Scientist: A loop phenylalanine stands out at this site on N-acetylmuramoyl-L-alanine amidase from Eubacteriales, along with a tyrosine and two helical arginines.

The target sequence is: MAIKIMIDAGHGGFDNGASYNGRTEKNDNLNLALALGDALSELGYDVEFTRTTDVYDSPTRKAQIGNESGSDYFISLHRNAAPYPNKYSGVETLVYNTSGIAYEMAENVDAELAKIGFENLGVEERKNLAVLRRTTMPAILIETGFIDSDKDNYLFDYRFEDIVNAIALGIDETLRG

The starting 74-residue minibinder is: MDIKLSAAIESKGNIIKVSKVDGVISAYETNLKFEILKSESADIKTQDELASFLKSKFGVSEDDALDLVGEAKL

Predicted structure:
Amino acid sequence: MAIKIMIDAGHGGFDNGASYNGRTEKNDNLNLALALGDALSELGYDVEFTRTTDVYDSPTRKAQIGNESGSDYFISLHRNAAPYPNKYSGVETLVYNTSGIAYEMAENVDAELAKIGFENLGVEERKNLAVLRRTTMPAILIETGFIDSDKDNYLFDYRFEDIVNAIALGIDETLRG
Amino acid sequence: MDIKLSAAIESKGNIIKVSKVDGVISAYETNLKFEILKSESADIKTQDELASFLKSKFGVSEDDALDLVGEAKL
Repeated sequence: MAIKIMIDAGHGGFDNGASYNGRTEKNDNLNLALALGDALSELGYDVEFTRTTDVYDSPTRKAQIGNESGSDYFISLHRNAAPYPNKYSGVETLVYNTSGIAYEMAENVDAELAKIGFENLGVEERKNLAVLRRTTMPAILIETGFIDSDKDNYLFDYRFEDIVNAIALGIDETLRG
Repeated sequence: MDIKLSAAIESKGNIIKVSKVDGVISAYETNLKFEILKSESADIKTQDELASFLKSKFGVSEDDALDLVGEAKL
């Protein structure tokens, strides 16, 4: 039986997430989610999504979609934001506990993204995010660079396929490797 | 250009949305058709302050406040 992965494109619909100079987090997250789904499917995973279009669901509802799907893992995709443009850059992955397979997966994803040129900000514990707190399977939330960092946006735009493959590899190394 | 942050949650059949624009926190309660029922703003600097504000002004539960605060990226 194939391992089933729920991919969550953060925000959506009227909830843009972070925005910077007309760029919206919800669009970056959706584009990344769809491409990651293709990459994971090529690796033999069964993939589902909390959304595949620009629609709104609450974080609690996204967790519920994951729980109802019977997925083995939950991967939420976001972009980070700073108090002002270009203050921060880099990737970090959030987990509910800094232990177990979710923590290992988060470390592997961050390490693969760092190989592309992102600063590795490390794995952080977050107890107050619904998609990590309310999900019943191992879950991670990837902050794929800062949407208000020109450096990170350059990587996101010009190394997009590499980013997708890095995230997929970090997940695959954890699960099969 | 300004950095805008938003997060939203469903609470008690309505939607509570928090936006941060130029450091100012605004919160709105809407029905499911996104018609505004209530709006409040405040000078909020911490996640604890935001959670308290949401509970006191919008009557959301502790769990719902924590979920929304987590999404707001203060």

How do they meet?

Colleague: All structures and outcomes here are computed, not measured. The binder's first strand pairs with the target loop around Gly17 and Ser19, several binder side chains surround target Phe14, and the second helix faces target Arg133 and Arg134. Each variant edits the incumbent, the best binder so far, and is compared with it.

Scientist: If we change methionine 1 to glutamine and isoleucine 15 to lysine, does binding suffer?

Colleague: No, it is predicted to hold steady, so the start remains the incumbent. Position 1 loosens its contact with target Asn21. Binder Lys15 still lies against target Phe14, although binder Phe34 no longer does.

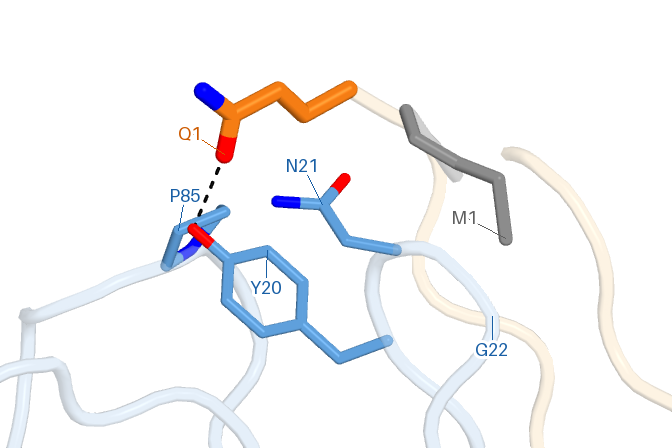
Methionine 1 to glutamine near target Tyr20 and Asn21, with the old side chain gray, the new orange and target residues blue. Only one of the repeated predictions is pictured each time, with dashes for its possible hydrogen bonds; a bond that most other predictions lack is treated as absent in the text.

Scientist: Is the variant with phenylalanine 34 to histidine and leucine 66 to glutamine stronger or weaker?

Colleague: Neither, it is modelled on par and is not kept. Histidine preserves the binder loop's ring contact with target Phe14, while helix position 66 only grazes the target either way.

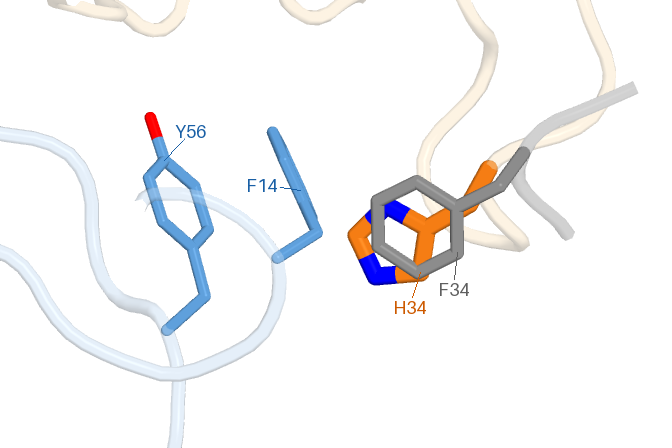
Phenylalanine 34 to histidine beside target Phe14 and Tyr56.

Scientist: What's the likely effect of glutamate 71 to aspartate?

Colleague: No real change is predicted, and glutamate stays. The shorter helix side chain leaves target Pro59 and sits near the like-charged target Asp15, apparently at little cost.

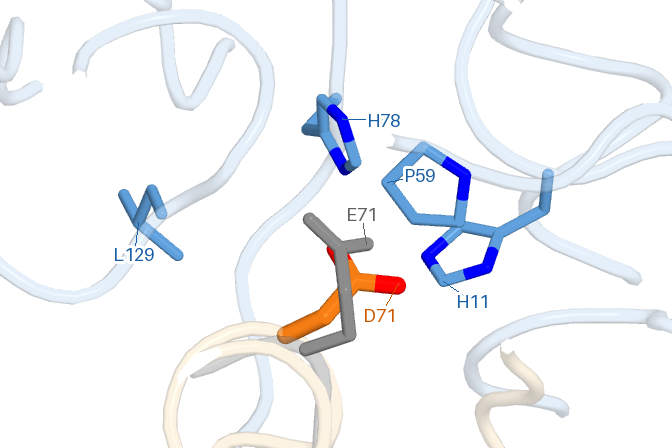
Glutamate 71 to aspartate near target Pro59 and Leu129.

Scientist: Would binding suffer with isoleucine 3 to phenylalanine and isoleucine 15 to phenylalanine?

Colleague: No, predicted binding improves greatly, making this the incumbent. In the binder's opening loop, Phe3 adds target Tyr20 and Ala81 to its contacts, and Asp2 gains a backbone bond to target Asn21. On the second strand, binder Phe15 reaches target Tyr56 as well as Phe14. Larger rings plausibly cover more surface, but neither edit can take sole credit.

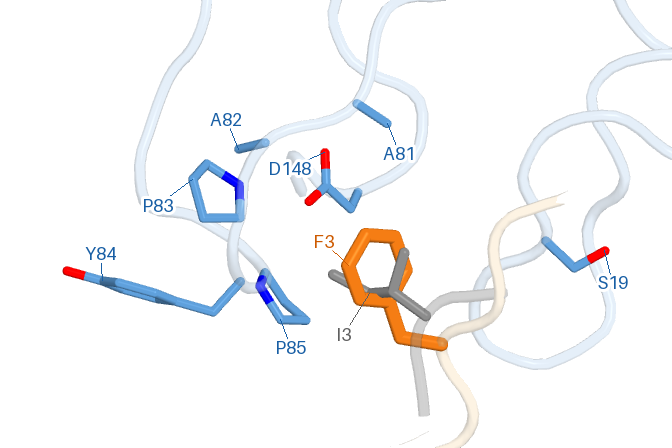
Isoleucine 3 to phenylalanine among target Ala81, Tyr84 and Pro85.

Scientist: Stronger or weaker with glutamate 10 to aspartate and aspartate 64 to asparagine?

Colleague: Far weaker in the prediction, so both are dropped. No reliable pose emerges. The original residues only brush target Tyr56, Ser58 and Arg134, so their contacts don't explain it.

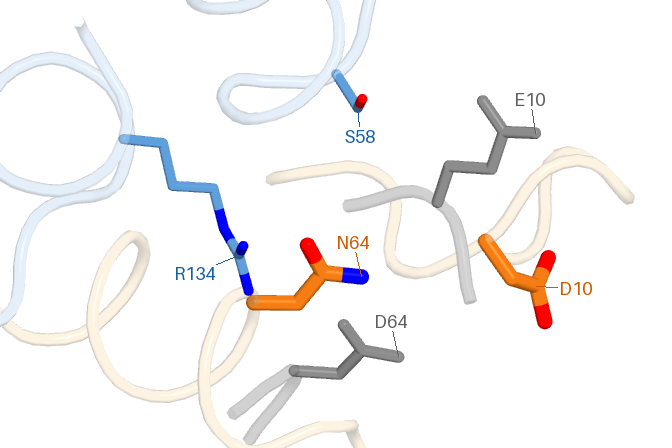
Glutamate 10 to aspartate and aspartate 64 to asparagine, with target Ser58 and Arg134.

Scientist: What should leucine 66 to histidine with glutamate 71 to valine do?

Colleague: A large loss is expected, and the incumbent stands. The binder cannot be placed with confidence. Its Leu66 has little contact to lose, while its Glu71 rests on target Pro59. Valine suits helices poorly, which might contribute.

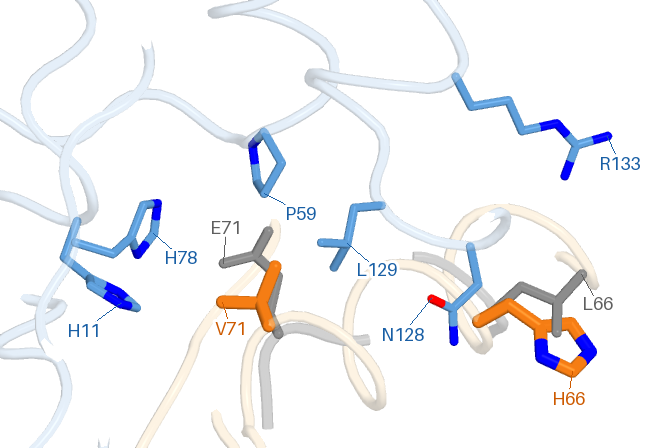
Glutamate 71 to valine and leucine 66 to histidine near target Pro59, Asn128 and Arg133.

Scientist: Would glutamate 10 to arginine with glutamine 47 to asparagine hurt?

Colleague: Yes, predicted binding suffers badly, and neither is kept. The pose becomes uncertain. Binder Glu10 and the first helix's Gln47 hardly meet the target in the incumbent, leaving the cause unclear.

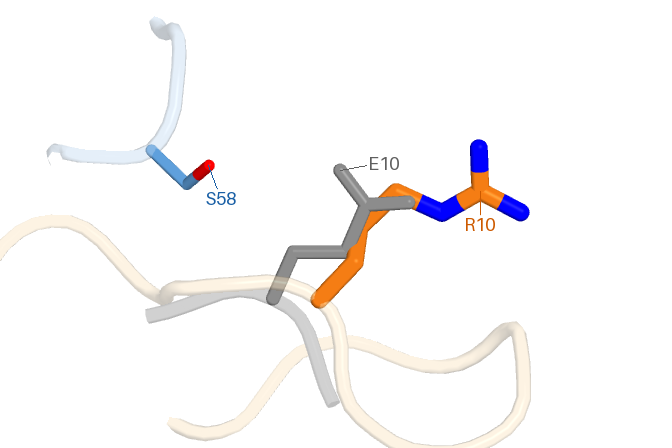
Glutamate 10 to arginine near target Ser58, overlaid on the earlier pose.

Scientist: Is the leucine 5 to phenylalanine variant stronger or weaker?

Colleague: Stronger, as modelled, and it becomes the incumbent. The contacts don't show why: this strand position loosens against target Ala18, and binder Phe3 loses target Tyr20 and Tyr84.

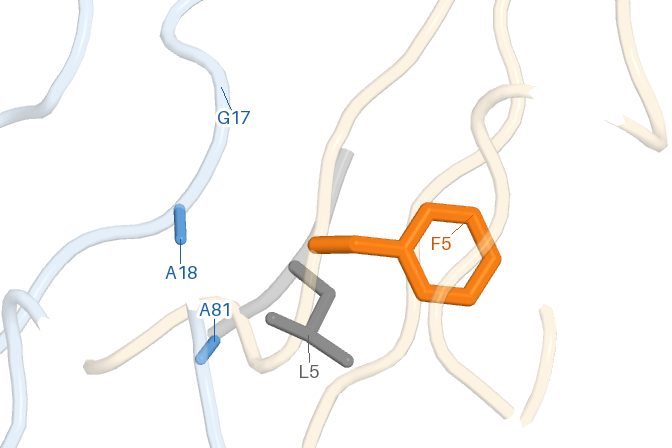
Leucine 5 to phenylalanine beside target Gly17 and Ala18.

Scientist: What's the likely effect of phenylalanine 3 to isoleucine with aspartate 63 to glutamate?

Colleague: A predicted gain, and both carry forward. Binder Glu63 retains salt bridges to target Arg133 and Arg134 and now lies against Arg133, perhaps through its longer reach. The restored Ile3 loses backbone bonds to target Ser19. The edits aren't separated, but position 3 evidently needn't be aromatic.

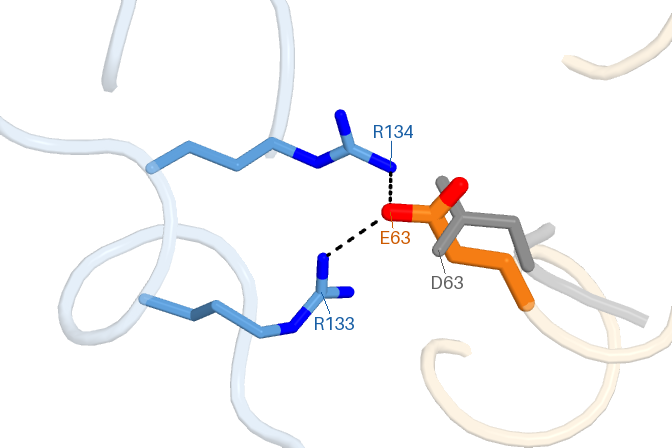
Aspartate 63 to glutamate facing target Arg133 and Arg134.

Scientist: Does binding suffer with alanine 7 to histidine and aspartate 67 to glutamine?

Colleague: Yes, the computed loss is large, so the incumbent stays. Binder His7 gains contacts with target His11 and Gly17, but binder Ser6 loses its bond to target Asp15. Neutral Gln67 finds other contacts while surrendering both arginine salt bridges, plausibly a poor exchange.

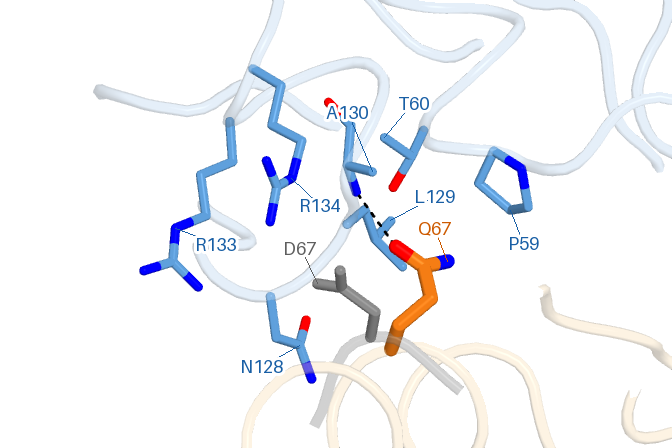
Aspartate 67 to glutamine near target Ala130, Arg133 and Arg134.

Scientist: Stronger or weaker with serine 6 to aspartate and phenylalanine 15 to valine?

Colleague: Much weaker by prediction, and both are discarded. Binder Ser6 hydrogen-bonds to target Asp15, whereas aspartate loses that bond and may repel it. Binder Val15 keeps target Phe14 but misses Tyr56. Either edit could matter.

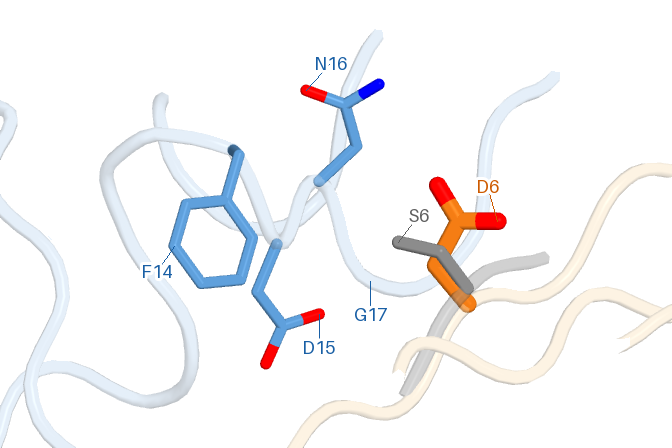
Serine 6 to aspartate beside target Asp15, Asn16 and Gly17.

Scientist: What should isoleucine 9 to leucine with leucine 66 to asparagine do?

Colleague: Expect a loss, so neither stays. Binder Leu9 gains a backbone bond to target Tyr56, but its strand loses pairing with target Gly17 and Ser19, perhaps because leucine favors strands less. Position 66 remains peripheral.

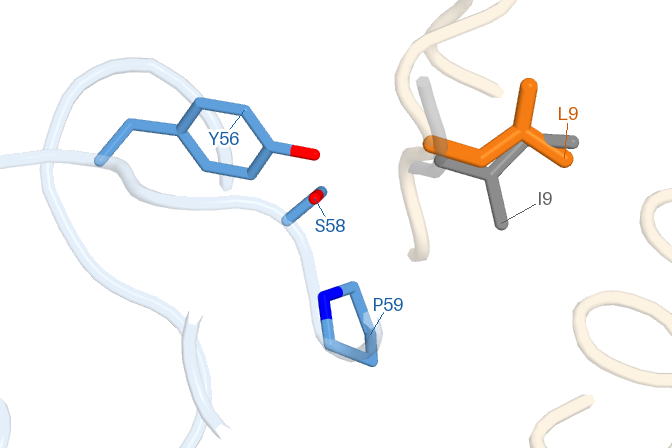
Isoleucine 9 to leucine near target Tyr56, Ser58 and Pro59.

Scientist: Would lysine 4 to glutamate with leucine 32 to lysine harm binding?

Colleague: No, modelled binding improves, giving a new incumbent. Position 4 gives up a salt bridge to target Asp148 and a backbone bond to Ser19, while binder Asp2 and Ile3 gain contacts with target Tyr20, Asn21 and Ala18. Loop position 32 has no lasting contact either way. This mixed exchange offers no clear explanation.

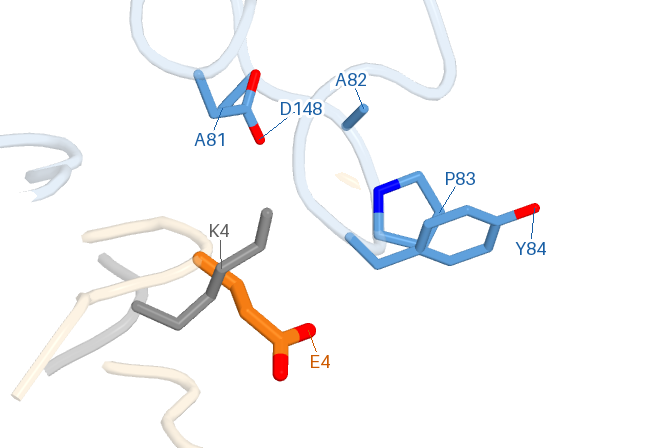
Lysine 4 to glutamate near target Pro83 and Asp148.

Scientist: Is phenylalanine 15 to valine alone stronger or weaker?

Colleague: Far weaker in the model, so phenylalanine stays. Valine still touches target Phe14 and Tyr56, but binder Ala8 loses its backbone bond to Tyr56. The ring probably fills this space better and steadies the neighboring strand.

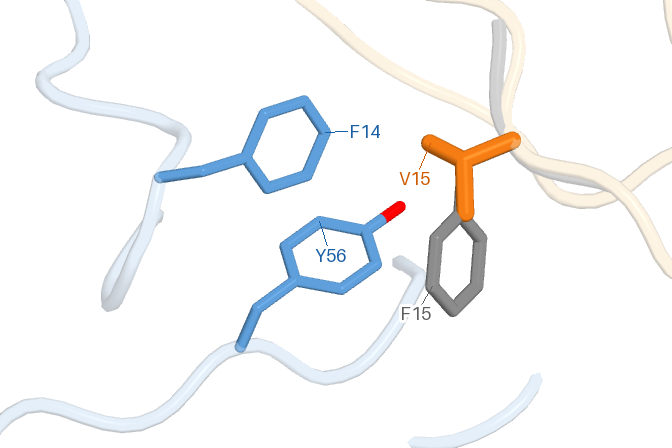
Phenylalanine 15 to valine beside target Phe14 and Tyr56.

Scientist: What's the likely effect of isoleucine 3 to valine and isoleucine 9 to valine?

Colleague: A predicted loss, and both isoleucines remain. Binder Val3 keeps its backbone bonds but loses packing against target Ala18 and Ser19, while Val9 loses its bond to target Tyr56. The extra carbons may help seat this stretch.

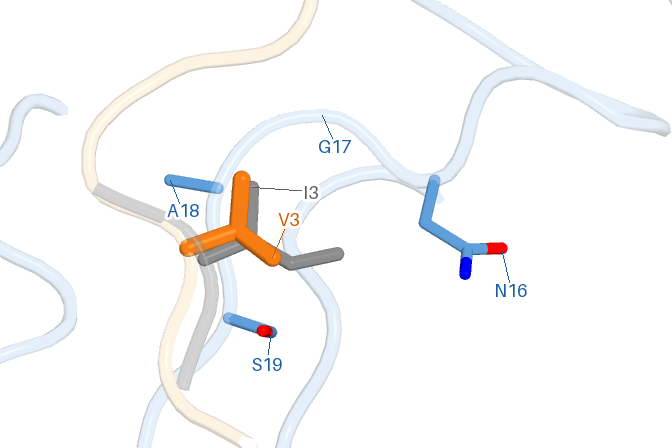
Isoleucine 3 to valine near target Ala18 and Ser19.

Scientist: Would binding suffer with alanine 8 to leucine and leucine 66 to lysine?

Colleague: Yes, severely, the prediction says, and the variant is dropped. It has no dependable pose. Binder Ala8 nestles among target Phe14, Asp15 and Tyr56, where leucine may not fit, though the peripheral Lys66 could also contribute.

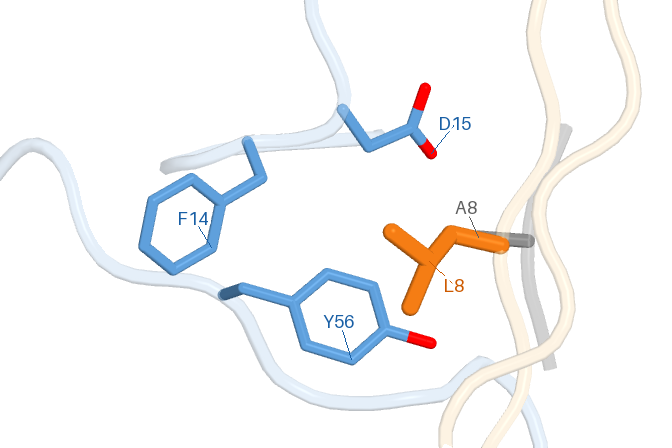
Alanine 8 to leucine among target Phe14, Asp15 and Tyr56.

Scientist: Stronger or weaker with aspartate 67 to asparagine and glutamate 71 to lysine?

Colleague: Much weaker as computed, leaving the incumbent unchanged. Placement is unreliable. In the incumbent, Asp67 bridges both target arginines and Glu71 touches target Leu129, so making this helix more positive probably undermines the charge match.

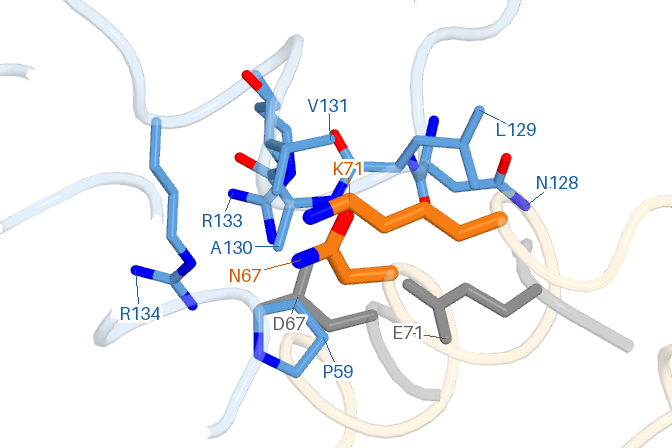
Glutamate 71 to lysine and aspartate 67 to asparagine near target Leu129, Arg133 and Arg134, overlaid on the earlier pose.

Scientist: What should isoleucine 3 to leucine with isoleucine 9 to phenylalanine do?

Colleague: A large loss is predicted, so neither is adopted. Binder Leu3 shifts from target Ala18 and Ser19 toward Tyr84 and Pro85. Binder Phe9 keeps the backbone bond to target Tyr56, but binder Phe15 loses target Phe14, suggesting a disturbed aromatic cluster.

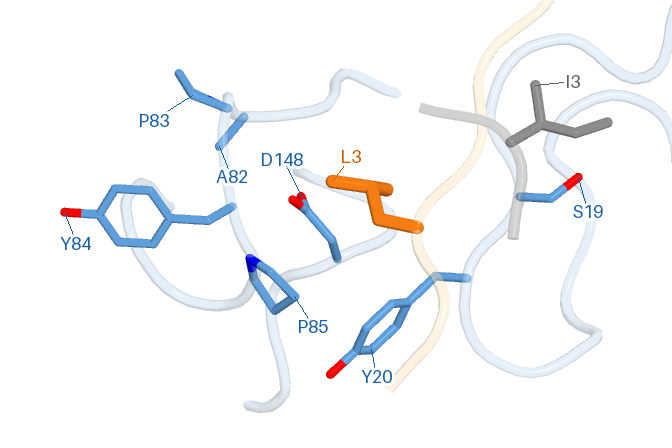
Isoleucine 3 to leucine near target Tyr20, Tyr84 and Pro85, with the old binder overlaid on the new pose.

Scientist: Which design comes out best?

Colleague: The incumbent carrying lysine 4 to glutamate, leucine 5 to phenylalanine, isoleucine 15 to phenylalanine, leucine 32 to lysine and aspartate 63 to glutamate. Its predicted binding is far better than the start's, with a confidently modelled interface.

Its sequence is: MDIEFSAAIESKGNFIKVSKVDGVISAYETNKKFEILKSESADIKTQDELASFLKSKFGVSEEDALDLVGEAKL

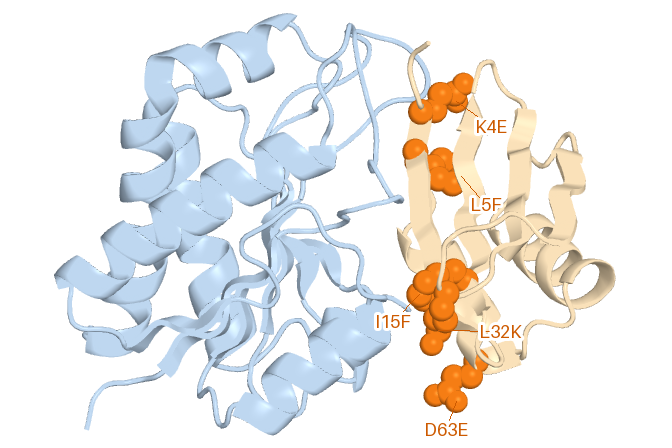
The final complex, with the target pale blue, the binder pale orange and side chains that differ from the start as orange spheres.

Scientist: So what does this target want?

Colleague: The predictions favor an aromatic ring at binder position 15 against target Phe14 and Tyr56, supported by binder Phe34 and a small Ala8. Along the first strand and its lead-in, they favor isoleucines at 3 and 9, phenylalanine at 5, and a serine at 6 that bonds to target Asp15. On the helix, they favor acids at 63 and 67 facing target Arg133 and Arg134, while binder Lys73, never varied, pairs with target Glu143.

They argue most directly against shrinking position 15 to valine. Bulk at 8, an acid at 6 and a neutral residue at 67 also look unfavorable, although those warnings rest on paired edits.